# Substitutions in a minibinder against a YdeI/OmpD-associated protein

The starting design was a 63-residue minibinder, modelled against a bacteriocin-protection protein of the YdeI or OmpD-associated family. All structures and binding outcomes described here came from computation, and none was measured in an experiment.

Target sequence: MSNYISFIGKVVPMAWGDSTYTVLPLPDEVMQELGKQGAKRVEGEINDHPINLALTKAPVIDQTFLYAGKTLLKECDITPGEDVEVRLRKADPNDVETPADVAQALRAAGKTDLWNALTPGRQRGLLHQIQAAKRAETRKKRIAALIKELGP

Starting binder: QFPHDPYVFDFETLAQYAKVYFEDPSEENLKAAERYAEDFGIEMDDMYEIFDNAVREYRKAAQ

The binder's N-terminal loop ran along target L55, T56 and K57, with F9 making backbone hydrogen bonds there. In helix 1, binder F11 sat among target M14, W16, Y21, T56, A58, F65 and Y67. Helix 2 reached target R41 and R122, while helix 3 lay against target Y67, Y21 and the G17 to S19 turn. Each variant was built from, and compared with, the current lead, which at first was this design.

## P6->F

Predicted affinity fell with P6->F. The proline had only grazed target K40, whereas phenylalanine rested against target G35, G38, A39 and L55. However, binder D5 lost its salt bridge to target K57, and binder Y7 left target K40. The new packing may have come at the price of disturbing the loop.

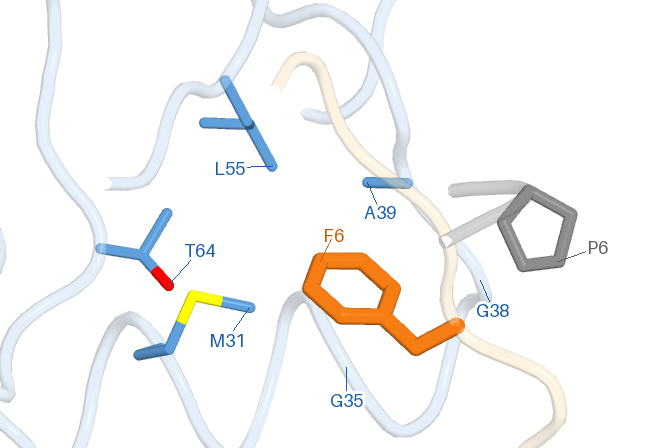
P6->F near target G35, G38, A39 and L55, with the old binder overlaid on the new pose, the old side chain gray, the new one orange and target residues blue. Dashes in these pictures mark polar contacts in a single prediction; the text goes by what most predictions agree on, which may be fewer bonds.

## D10->N and E57->D

The variant combining D10->N and E57->D scored below the current lead. Binder N10 made only faint contact with target K57, where aspartate had packed, and the shorter binder D57 no longer reached target G17. Binder D5 also lost its salt bridge. Either substitution could have been responsible.

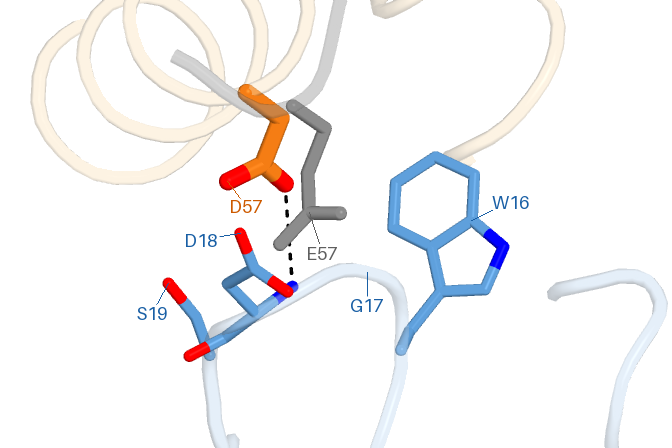
E57->D beside target W16, G17, D18 and S19.

## F9->V and E12->Q

Together, F9->V and E12->Q were predicted to weaken binding greatly, and the complex could not be modelled reliably. Binder F9 had hydrogen-bonded to the backbone of target L55 and K57, and binder E12 had touched target P59. Valine can make the same backbone bonds, so the phenyl ring may have helped position the loop, though this pair could not establish that.

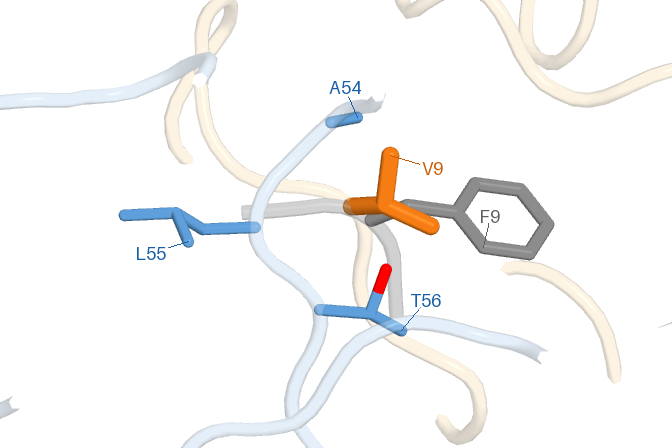
F9->V with target A54, L55 and T56.

## P6->N

P6->N was expected to reduce affinity. Asparagine formed a backbone hydrogen bond to target K40, which proline had scarcely reached, so the contacts did not explain the decline.

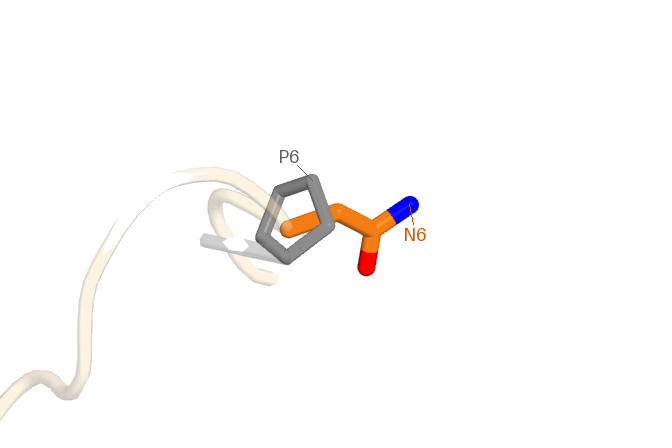
P6->N, with no target residue near enough to draw.

## P6->D

P6->D also scored below the current lead. Aspartate stayed as loosely associated with target K40 as proline had been, and binder I50 gained contact with target Y67. Since aromatic, neutral polar and acidic replacements all fared worse, proline's contribution was probably the way its ring restricts the backbone.

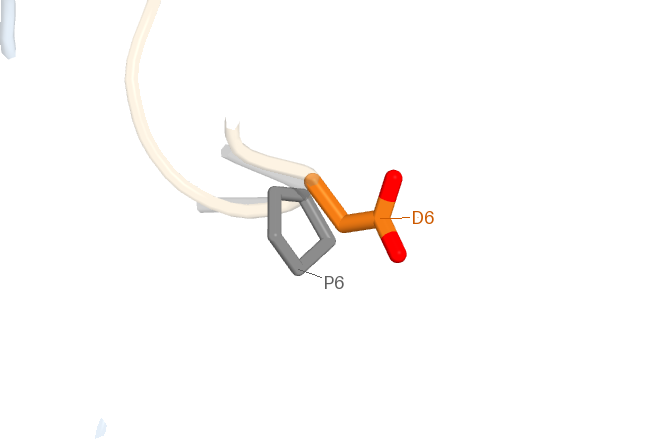
P6->D, shown without target residues because none lay close by.

## N53->M

With N53->M, predicted affinity fell sharply. Asparagine had hydrogen-bonded to target S19 and Y21, while methionine merely leaned against them. Both target residues carry hydroxyl groups, and covering these with a greasy side chain probably left them without good partners.

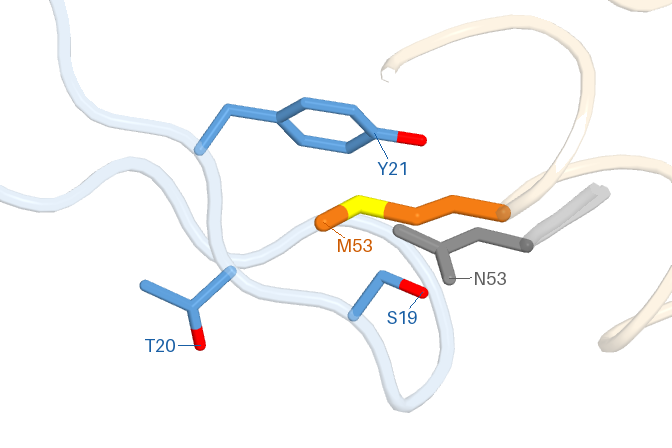
N53->M next to target S19, T20 and Y21.

## I50->K

The I50->K variant was expected to be a much weaker binder, and it yielded no trustworthy pose. Isoleucine had packed against the ring of target Y21. Burying a lysine charge in such a spot is costly, which plausibly accounted for the result.

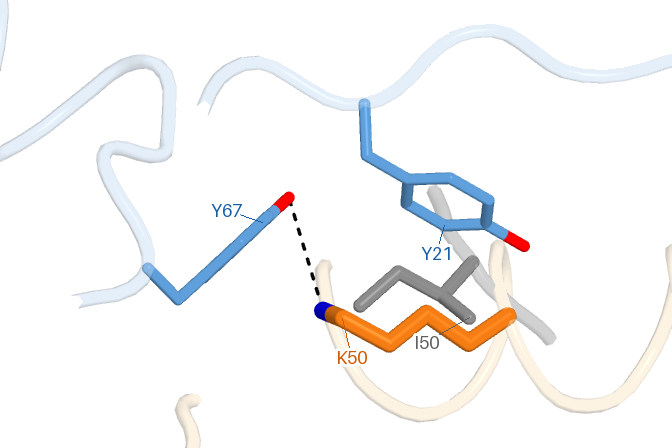
I50->K with target Y21 and Y67.

## F40->Y and E43->R

F40->Y with E43->R left predicted affinity about level. Binder Y40 lacked the earlier backbone bond to target R41, while binder R43 lay on target T71 and H128 as glutamate had. New hydrogen bonds to target K70 and T71 may have offset lost polar contacts with target D18 and S19. The current lead was retained.

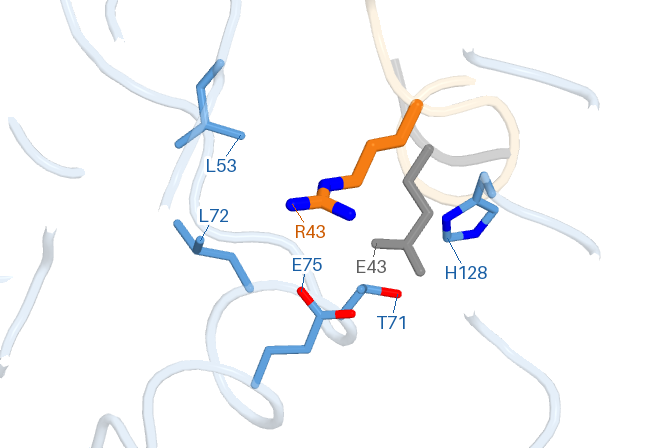
E43->R among target T71, L72, E75 and H128.

## D46->E

D46->E was predicted to weaken binding. Both acids packed on target Y67, and binder E43 even gained a hydrogen bond to target H128. The contacts offered no explanation, although a longer, more flexible side chain can cost more to hold still.

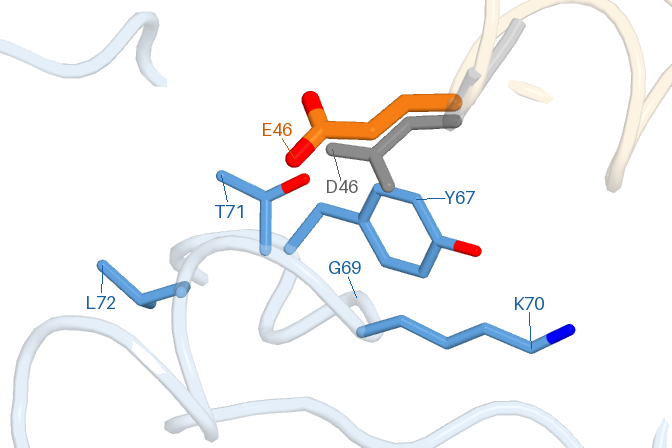
D46->E near target Y67, K70 and T71.

## R35->P and E38->G

The pairing of R35->P and E38->G scored far below the current lead. Binder R35 had been peripheral, but binder E38 had formed a salt bridge with target R122, which glycine could not. The binder shifted, and its V8 left target L55 and T56. Proline and glycine both destabilize helices, so either might have distorted helix 2.

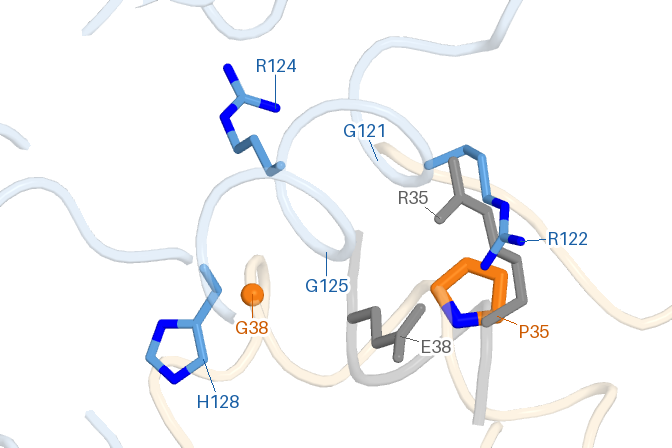
R35->P and E38->G near target G121, R122, R124 and G125, with the old binder overlaid on the new pose.

## P6->I and E49->N

Predicted affinity dropped steeply under P6->I and E49->N. Binder I6 found no consistent partner, while binder N49 kept the hydrogen bond to target Y67. Elsewhere, binder V8 left target T56 and binder N53 lost its bond to target S19. Removing proline had been unfavorable before, but its share of this loss was unknown.

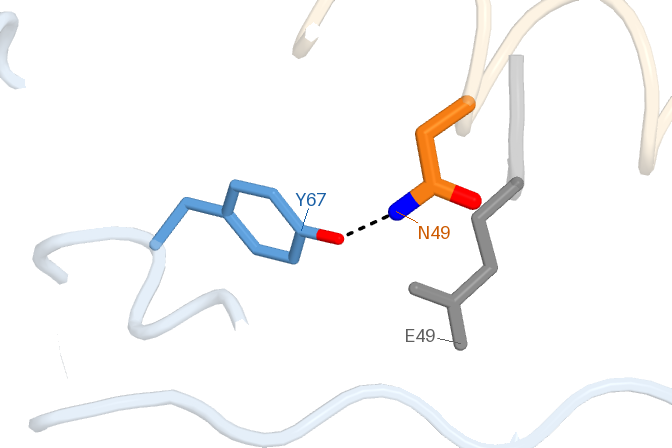
E49->N beside target Y67.

## F9->M and F11->W

F9->M and F11->W were together expected to reduce affinity severely, and no dependable pose emerged. Both binder phenylalanines had made backbone bonds to target K57, and F11 had filled the largely aromatic pocket. Tryptophan may have been too bulky there, although the methionine could also have contributed.

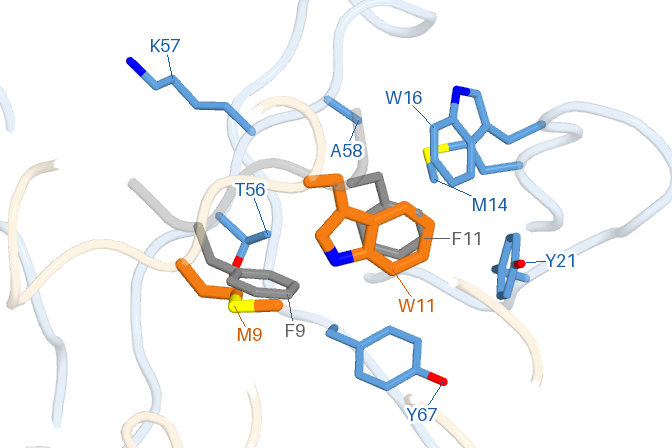
F9->M and F11->W with target M14, W16, Y21, T56, K57 and Y67.

## E43->K and N53->D

With E43->K and N53->D, predicted affinity rose, and this variant became the current lead. Binder D53 kept the hydrogen bonds to target S19 and Y21, touched target G17 and bonded to the backbone of target D18. A carboxylate is a good hydrogen-bond acceptor, which may have outweighed repulsion from that nearby acid.

Binder K43 stayed on target H128 but left T71, and binder D39 and F40 engaged target K40. Neither substitution was tested alone, so the credit could not be divided.

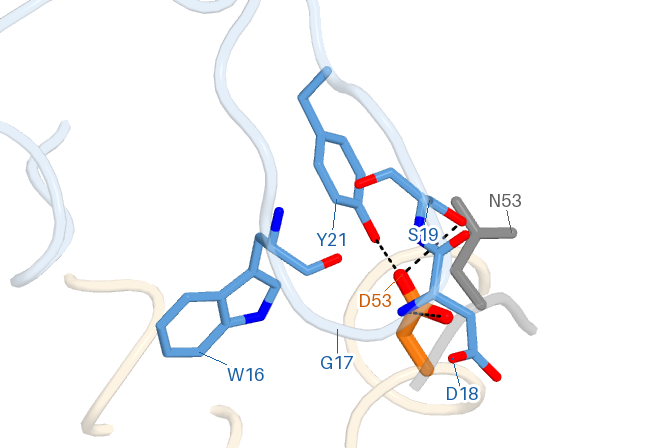
N53->D with target W16, G17, D18, S19 and Y21.

## Y7->D and D46->K

Adding Y7->D and D46->K gave a variant expected to be a far weaker binder, with no credible placement on the target. Binder Y7 had rested on target G38, and binder D46 on target Y67. Losing the ring, reversing the charge, or both could have been to blame.

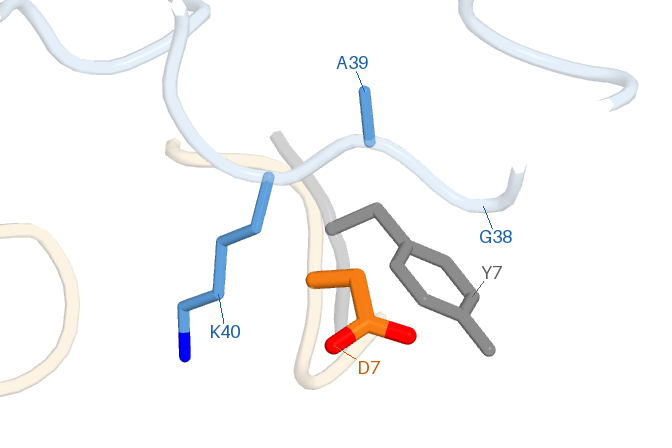
Y7->D near target G38, A39 and K40, with the variant overlaid on the earlier design's pose.

## K43->D

K43->D scored below the current lead. Lysine had packed on target H128, which aspartate hardly reached, and binder D39 lost its backbone bond to target K40. Glutamate and arginine had also reached H128, so side-chain length may have mattered here, with the role of charge unresolved.

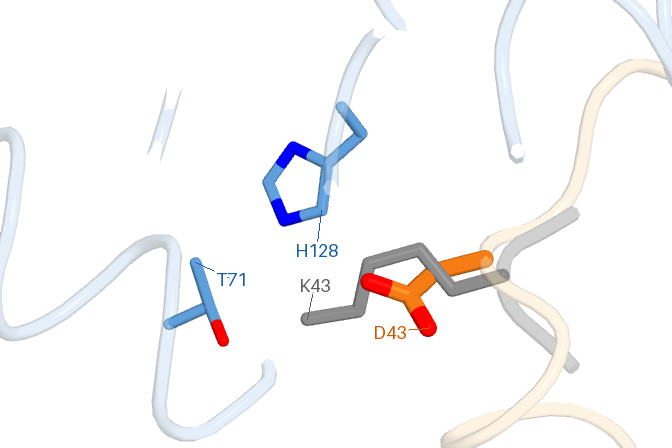
K43->D near target T71 and H128.

## D39->L and G41->N

A large fall in predicted affinity followed D39->L and G41->N, and the pose became too uncertain to interpret. Binder D39 had made a backbone bond to target K40, and binder G41 had lain close to target R41. Leucine removed an acid beside a basic patch, while asparagine may have crowded the turn after helix 2.

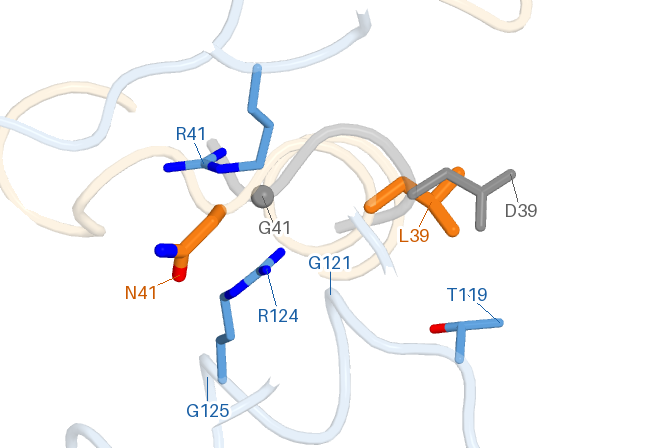
D39->L and G41->N with target R41, G121, R124 and G125.

## E57->Q

E57->Q was predicted to strengthen binding and was carried forward in the current lead. Glutamate had placed a negative charge near target D18. Glutamine kept the packing on target G17 and hydrogen-bonded to D18, probably turning a repulsion into an attraction without sacrificing reach. Binder E12 also gained a hydrogen bond to target W16, although binder R56 lost a salt bridge to target D18.

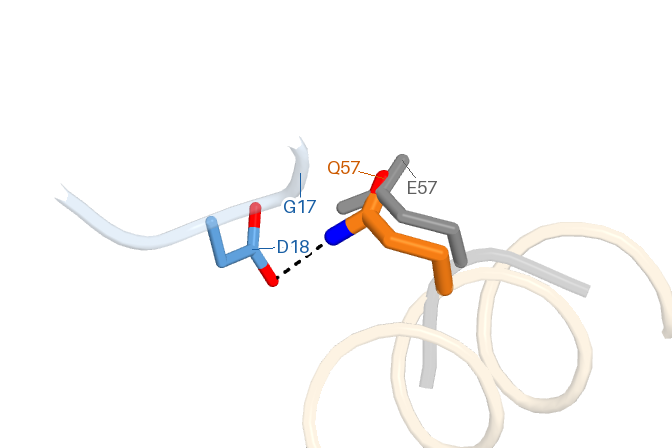
E57->Q beside target G17 and D18.

## E49->Q

E49->Q made little difference to predicted affinity and was not kept. Glutamine still packed on target Y21 but lacked the hydrogen bond to target Y67. Small gains by binder D53 and A54 around the target's W16 to S19 turn may have compensated.

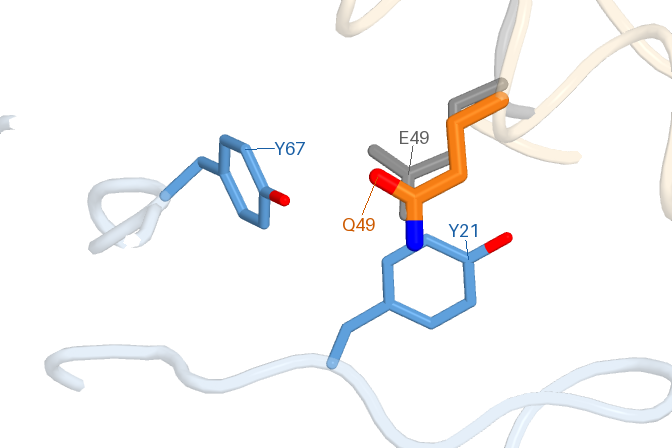
E49->Q with target Y21 and Y67.

## The final design

The best design carried E43->K, N53->D and E57->Q. It scored far above the starting design, and its interface was predicted with confidence.

Final binder: QFPHDPYVFDFETLAQYAKVYFEDPSEENLKAAERYAEDFGIKMDDMYEIFDDAVRQYRKAAQ

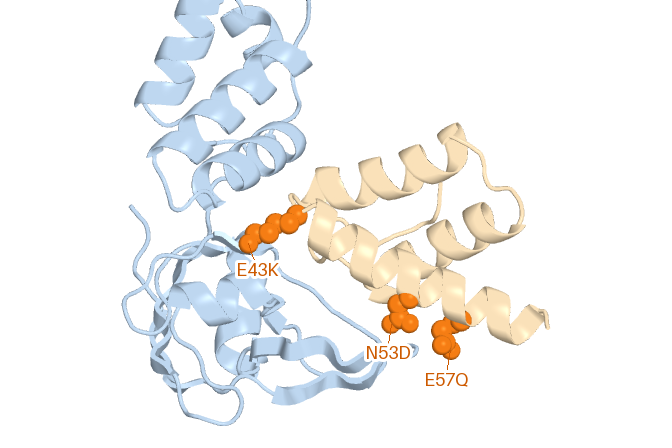
The final complex, with the target pale blue, the binder pale orange and the side chains that differ from the start as orange spheres.

## What this target wants from a binder

The predictions favored keeping the binder's V8 to F11 segment against target L55 to K57, with F11 in the aromatic pocket and proline at position 6. They also favored hydrophobic I50 against target W16 and Y21, and the short acid D46 beside target Y67.

Around target G17 to Y21, the preferred arrangement was a small hydrogen-bond acceptor at binder position 53, a neutral amide at 57 and K60 paired with target D18. Binder position 49 accepted glutamate or glutamine. Position 43 appeared to prefer a long side chain, although K43 made no steady contact in the final model.

The predictions argued against replacing P6, putting lysine at position 50, methionine at 53 or aspartate at 43, and lengthening D46. On the less direct evidence of paired substitutions, they also favored leaving binder Y7, F9, F11, D39 and G41 in place and keeping proline and glycine out of helix 2.